The target was a YceI family protein from Flavobacteriaceae: MKTQILIFVLLLVSVMQSQEKKVTRVGEVTFESKTSIEDIYAKNSQAASIFLLHEKTVAFNVLLRSFKFDKALMQEHFNEKYVHSDKYPSAKFKGVIIDDIDLKSPKKHSDVELDGIMEFHGVTKPIKVTADIVVKSDQSIVFTSVFKLKLEDYKVAVPALMKDKISPEIVVNVRANYK

The starting design was a 68-residue minibinder: MSKEEKKKRADELIKEFKEIFDKFVGYYAKLMRMDDEGSDEDDEIMKELKKLDKRYKRLYKEVMELLQ

A model of the two together, with the target as the first chain:
Amino acid sequence: MKTQILIFVLLLVSVMQSQEKKVTRVGEVTFESKTSIEDIYAKNSQAASIFLLHEKTVAFNVLLRSFKFDKALMQEHFNEKYVHSDKYPSAKFKGVIIDDIDLKSPKKHSDVELDGIMEFHGVTKPIKVTADIVVKSDQSIVFTSVFKLKLEDYKVAVPALMKDKISPEIVVNVRANYK
Amino acid sequence: MSKEEKKKRADELIKEFKEIFDKFVGYYAKLMRMDDEGSDEDDEIMKELKKLDKRYKRLYKEVMELLQ
């Protein structure tokens, strides 16, 4: 009887450790551009993300048409003139945590470095970002990251007439809560 | 290697990065559609992801050597 209980416990532990993935389809991504004339802000609350805890890997797929702007004309220009979302519908990211951190125990991990790949506007490039990762007592995870993105690096043209209204470098905030 | 040869090799490596990345994205999309953890299909996808990760790491080292 004790031997059978031990075997069942070992089997349960093995299954749990080998297959842990966390998914959200309501991740939040904002970007903002501050200029001397106007602050531009957009929010997307439909970012899809998976966190593979054993592989220390996070991936995002962000549909660009889901970004919401306060001004409908700016949203139209974003999609049609800047990111060309009909041709390049999503921004995609895959990152691997470099640090040797424990994602199974409740803890806050600050300034965690990720080696990543970003695809945006048809351009695929390596990128390094940092994130905060909070493992909660119920095993939910909050992933947050703030980084800068140069539009020029992804061949996003900013017309000369718009350079005072659209910074060539934007600040991106990411927040994903995996339950 | 000449500047032209380095650029051509870098362009080839960028294409290979893109190919590997597209495969990662495809596998992650499959995992996200599957609500059940621990399926046999999940295990096959995880094995393929491990192979892709090894291939990516070798490719990354070569790119970094070319940029020196």

The binder's two helices lay across a site made mostly of target β-strands. It ran from Lys21, Ile50 and Leu52, past Ala59 and Lys92 to Lys94, to Ile117 and Pro126. All structures and binding effects were predicted by computation, and none was measured. Each candidate was compared with the parent, meaning the best design up to that point.

The first candidate, p.Leu31Ile, altered a helix 1 leucine that contacted target Ile50 and Leu52 and hydrogen-bonded through its backbone to target Lys21. It was a poorer predicted binder. It could not be placed reliably on the target, so any penalty from branching near the backbone remained conjecture.

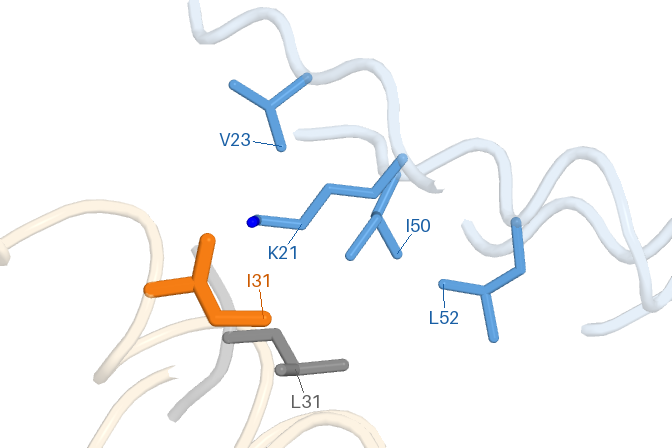
Replacement p.Leu31Ile, with the old side chain gray, the new one orange, and target Lys21, Val23, Ile50 and Leu52 blue. Only one of the repeated predictions is pictured each time, with dashes for its possible hydrogen bonds; some don't hold up in repeat predictions, and the text doesn't count them.

In p.Phe21Tyr, a hydroxyl was added to a helix 1 ring lying against target Lys92, Phe93, Lys94, Ile117, Glu119 and Thr124. This was expected to reduce affinity. No dependable binding arrangement emerged, although such an enclosed position might accommodate a polar group poorly.

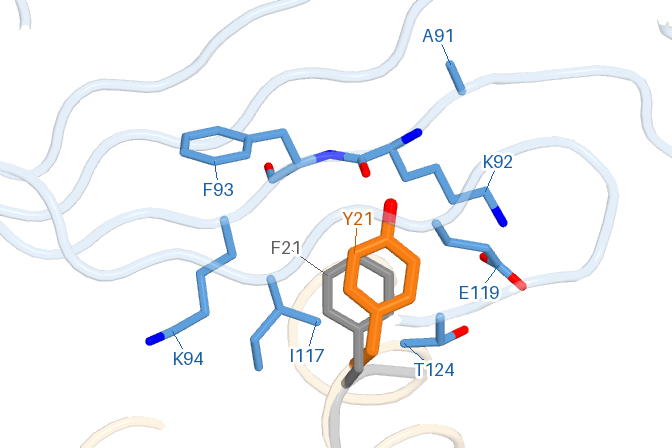
The p.Phe21Tyr candidate laid onto the parent's pose, with target Lys92, Phe93, Lys94 and Ile117.

Binder Met46, on helix 2, touched target Glu55 before the replacement p.Met46Asn. The change was expected to hurt binding. The modelled complex was uncertain, but a short polar side chain plausibly lacked methionine's reach.

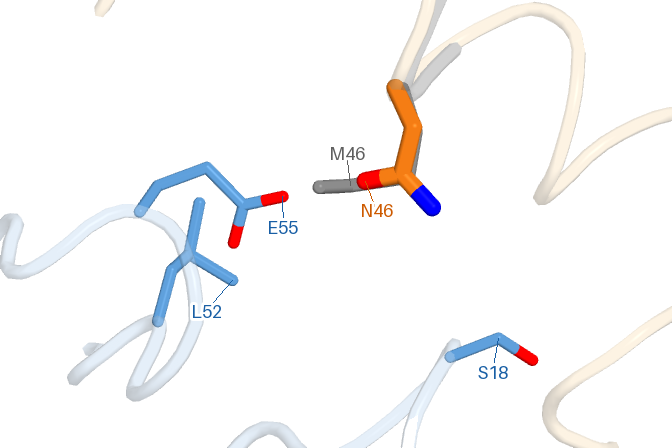
The p.Met46Asn candidate laid onto the parent's pose, near target Ser18, Leu52 and Glu55.

The replacement p.Lys18Arg kept the charge of a helix 1 residue that formed a salt bridge with target Glu119. Predicted affinity fell. Without a trustworthy pose, contacts could not explain why, but positive charge alone appeared insufficient.

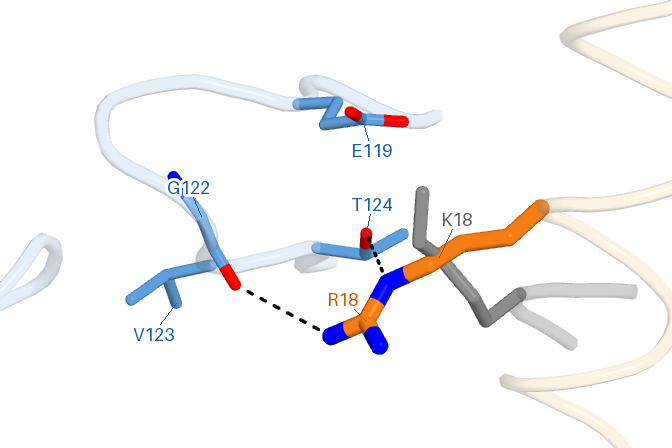
Replacement p.Lys18Arg beside target Glu119 and Thr124.

With p.Met32Val, the binder exchanged a helix 1 methionine that rested on target Val23, Ala48, Ser49 and Ile50. A poorer predicted binder resulted, and the starting design remained the parent. The candidate's placement was unresolved; valine may have been too small for this patch.

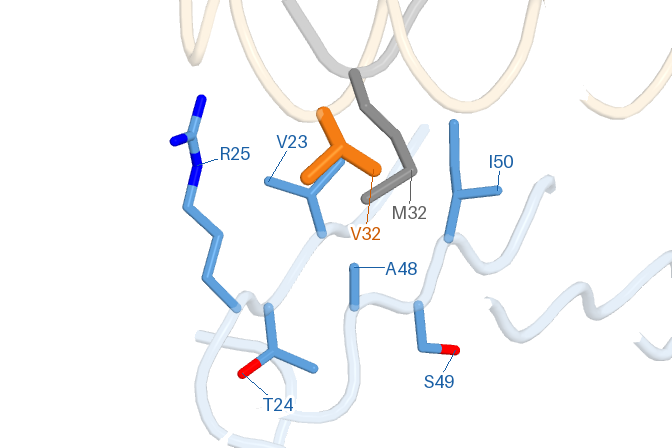
Replacement p.Met32Val among target Val23, Ala48, Ser49 and Ile50.

Candidate p.Asp53Asn neutralized a helix 2 aspartate that only grazed target Lys94. It was expected to enhance affinity and became the parent. Asn53 hydrogen-bonded to that lysine, while binder Phe17 gained contact with target Ile117, and binder Tyr56 with target Val96 and the Gly116 backbone. An amide, which both donates and accepts hydrogen bonds, may have been easier to bury here than a carboxylate.

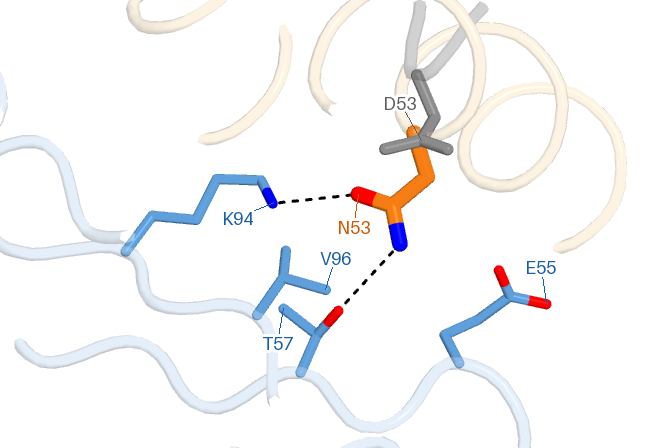
Replacement p.Asp53Asn with target Glu55, Thr57, Lys94 and Val96.

In p.Val25Phe, an aromatic ring replaced a helix 1 valine that touched only target Lys92. This was a far better predicted binder and was carried forward. Phe25 reached target Ala59, Phe60, Lys92 and Phe93, probably filling space that valine had left empty. Nearby, binder Phe24 gained contact with target Thr57 and Ala59, and binder Tyr28 traded contact with target Leu52 and Lys94 for a hydrogen bond to the Ala48 backbone.

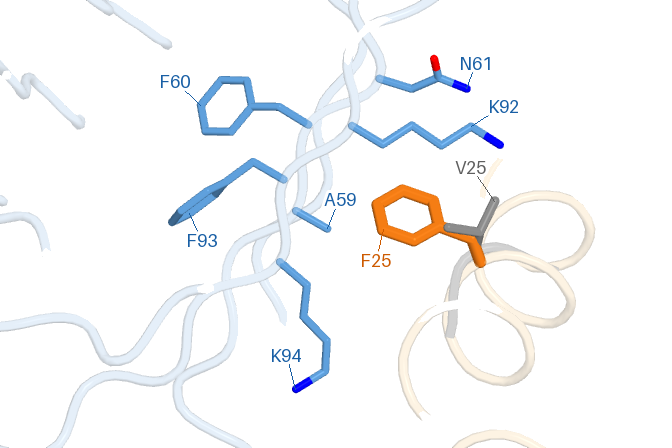
Replacement p.Val25Phe against target Ala59, Phe60, Lys92 and Phe93.

The replacement p.Asp43His involved a helix 2 residue in marginal contact with target Gln17. Predicted affinity was essentially unchanged, and the parent was retained. The histidine found no lasting partner, suggesting a peripheral position.

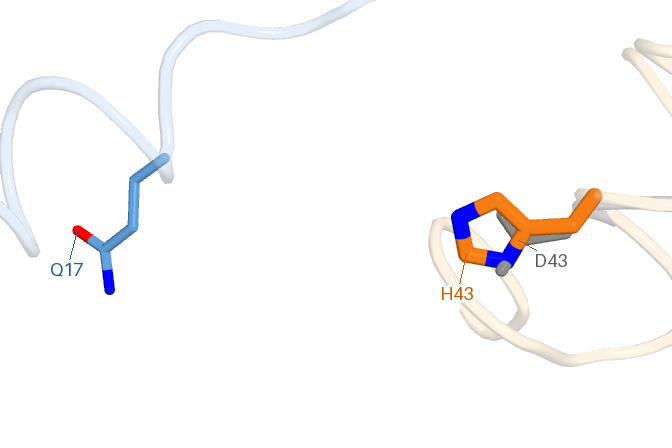
Replacement p.Asp43His near target Gln17.

Two replacements were combined in p.Glu37Tyr+p.Tyr60Asn. Binder Glu37, in the loop, had brushed target Ser18, whereas binder Tyr60, on helix 2, had covered target Asp115, Gly116, Pro126 and Lys128 and hydrogen-bonded to the Gly116 backbone. The pair was expected to hurt binding severely. Tyr37 made no stable contact, and Asn60 offered only a hydrogen bond to target Asp115. Loss of the ring at position 60 was a plausible cause, although neither replacement was tested alone.

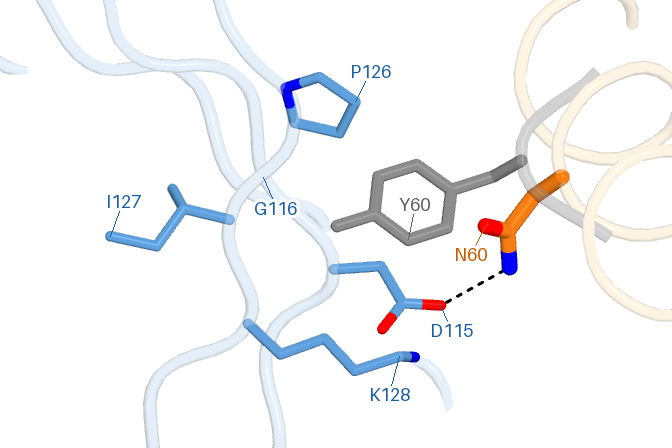
Replacement p.Tyr60Asn with target Asp115, Gly116, Pro126 and Lys128.

Candidate p.Tyr56Lys changed a helix 2 tyrosine that lay on target Val96, Asp115 and Ile117 and hydrogen-bonded to the Asp115 backbone. It was a far poorer predicted binder. The new lysine sat close to target Lys94, the binder shifted, and its Phe21 lost contact with target Phe93 and Lys94. Charge repulsion probably compounded the loss of aromatic packing.

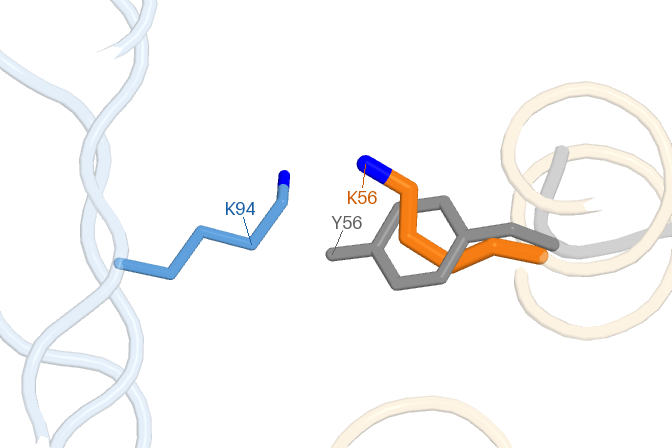
Replacement p.Tyr56Lys near target Lys94, with the parent laid onto the new pose.

In p.Phe17Trp+p.Tyr60His, the binder residues replaced were Phe17, which touched target Ile117 from helix 1, and Tyr60, which spanned target Asp115, Gly116, Pro126 and Lys128. The combination was expected to reduce affinity greatly. Trp17 contacted target Ile117 and Pro126, but His60 kept only Asp115. Either the smaller ring at 60 or the added bulk at 17 could have contributed.

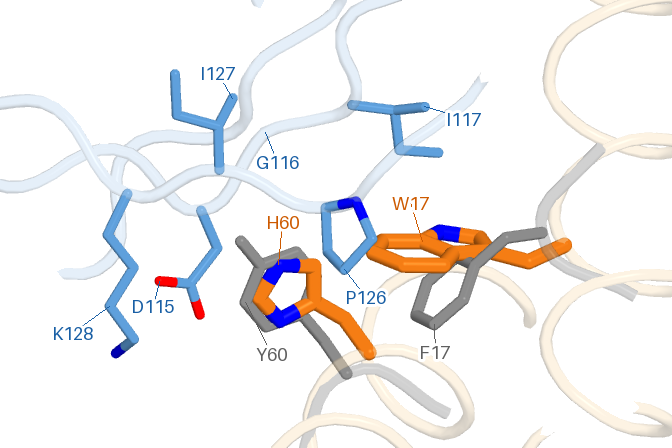
Replacements p.Phe17Trp+p.Tyr60His with target Asp115, Gly116, Ile117, Pro126 and Lys128.

The next pairing was p.Met32Ile+p.Asp43Phe. In the parent, Met32 contacted target Val23, Arg25, Ser49 and Ile50, and binder Asp43 scarcely reached target Gln17. Expected affinity stayed about level, and neither replacement was kept. Ile32 touched target Val23, Ala48 and Ile50 and preserved a backbone hydrogen bond to Arg25, while Phe43 met target Val13 and Gln17. Isoleucine may have been an adequate hydrophobic substitute, or the two effects may have cancelled.

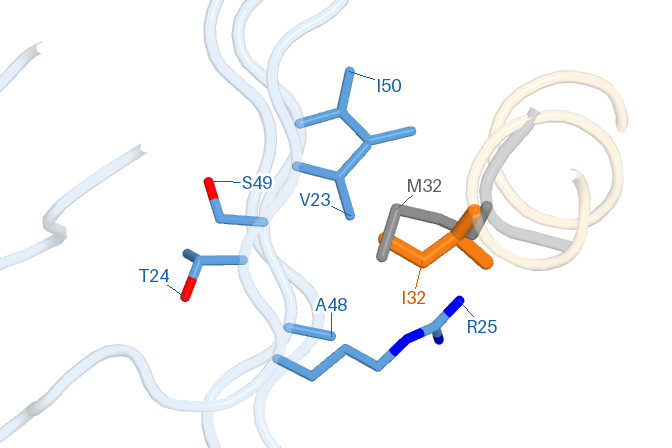
Replacement p.Met32Ile among target Val23, Arg25, Ala48 and Ile50.

On its own, p.Tyr60His again removed the tyrosine spanning target Asp115, Gly116, Pro126 and Lys128. It was expected to hurt binding, though less than when paired with p.Phe17Trp. His60 kept contact with target Asp115 and the hydrogen bond to the Gly116 backbone but lost the remaining packing. Tyrosine's broad surface therefore seemed to matter beyond its hydrogen bond, and Trp17 had probably added to the earlier loss.

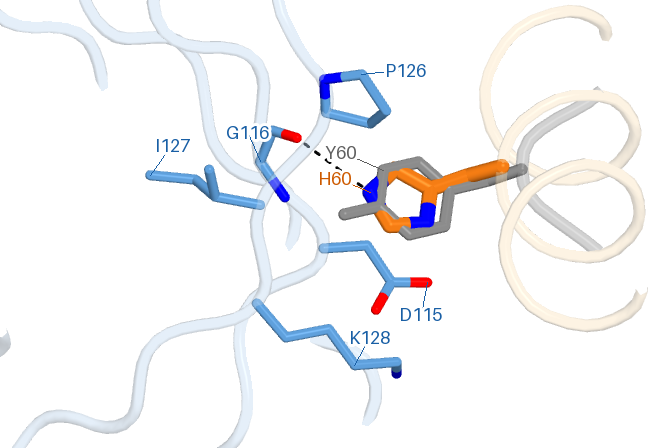
Replacement p.Tyr60His beside target Asp115, Gly116, Pro126 and Lys128.

Candidate p.Met46Val shortened a methionine that, in this parent, lay against target Glu20 and Leu52. It was a poorer predicted binder. Valine made no persistent target contact, which, together with the asparagine result, suggested that this position needed a long side chain.

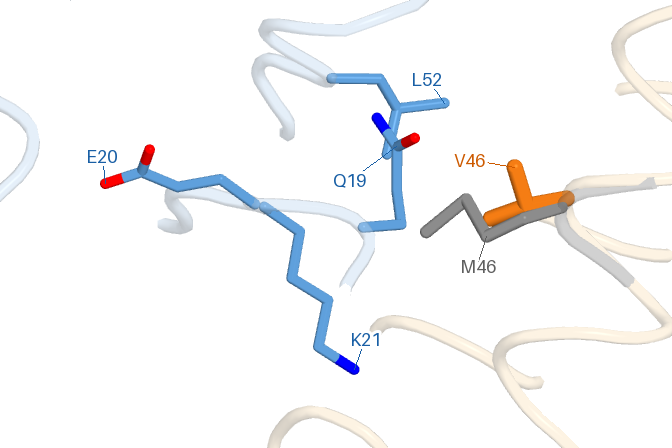
Replacement p.Met46Val near target Glu20, Lys21 and Leu52.

The replacement p.Asp42Phe removed a helix 2 carboxylate that formed a salt bridge with target Lys21. It was expected to help binding and was adopted. Phe42 lay against target Glu20 and Lys21. In the binder's loop, the Met34 backbone gained a hydrogen bond to target Lys21, and Glu37 engaged target Gln19 and the Glu20 backbone. Packing along the aliphatic parts of the charged side chains, with a better-seated loop, may have outweighed the lost salt bridge.

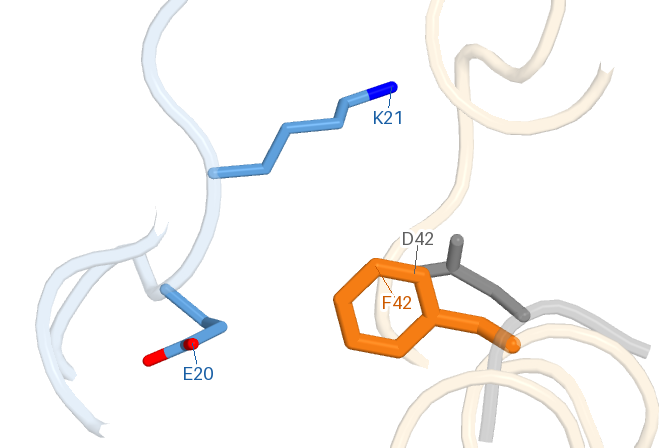
Replacement p.Asp42Phe against target Glu20 and Lys21.

In p.Phe17Leu+p.Phe24Asp, two helix 1 rings were replaced: Phe17 had touched target Ile117, and Phe24 had touched target Thr57, Ala59 and Lys94. The pair was expected to enhance affinity, and both were kept. Leu17 maintained the Ile117 contact, and Asp24 formed a salt bridge with target Lys94. Binder Tyr28 regained contact with target Leu52 but lost its hydrogen bond to Ala48. Charge pairing was a plausible benefit, but the two contributions were not separated.

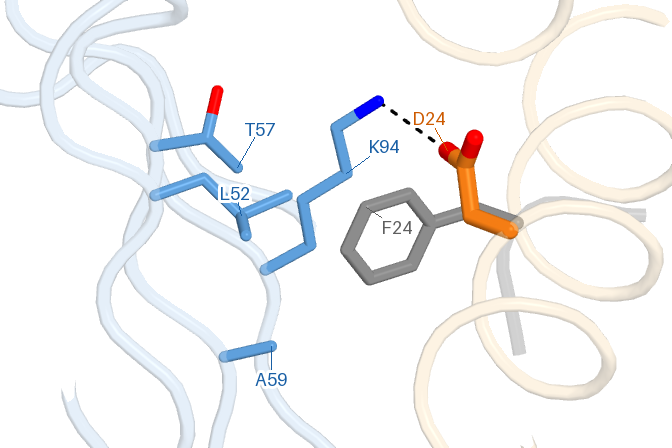
Replacement p.Phe24Asp with target Leu52, Thr57, Ala59 and Lys94.

The best design overall, a far better predicted binder than the start and one with a confidently modelled interface, carried p.Phe17Leu+p.Phe24Asp+p.Val25Phe+p.Asp42Phe+p.Asp53Asn: MSKEEKKKRADELIKELKEIFDKDFGYYAKLMRMDDEGSDEFDEIMKELKKLNKRYKRLYKEVMELLQ

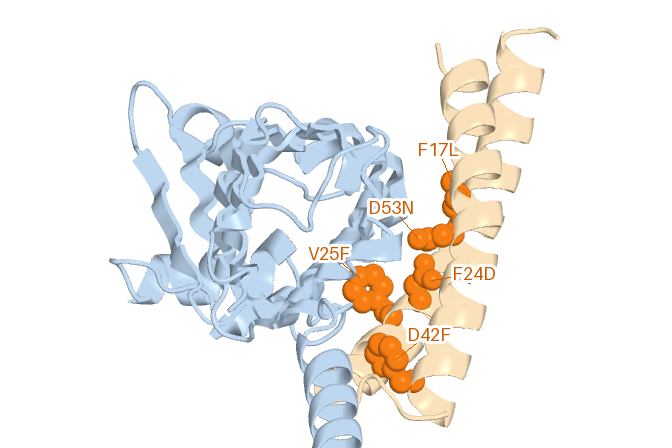
The final complex, with the target pale blue, the binder pale orange, and side chains differing from the start as orange spheres.

Overall, the predictions favored aromatic and hydrophobic coverage of the target's strands. Binder Phe21 and Phe25 carried the centre around target Lys92 and Phe93, while binder Tyr56 and Tyr60 combined broad packing with hydrogen bonds to the target backbone from Asp115 to Ile117. Around target Ile50 and Leu52, the binder fared best with leucine at 31, methionine or possibly isoleucine at 32, and methionine at 46. Phenylalanine was preferred to aspartate at binder position 42, whereas position 43 appeared permissive. The favored polar residues were binder Lys18 opposite target Glu119 and, near target Lys94, a neutral amide at 53 and an aspartate at 24, the latter assessed only alongside leucine at 17.

The predictions argued against a lysine at binder position 56, where it approached target Lys94, against smaller side chains at 46 or 60, against valine at 25 or 32, and probably against tryptophan at 17. Even the conservative replacements p.Lys18Arg, p.Phe21Tyr and p.Leu31Ile were disfavored, at least in the starting design.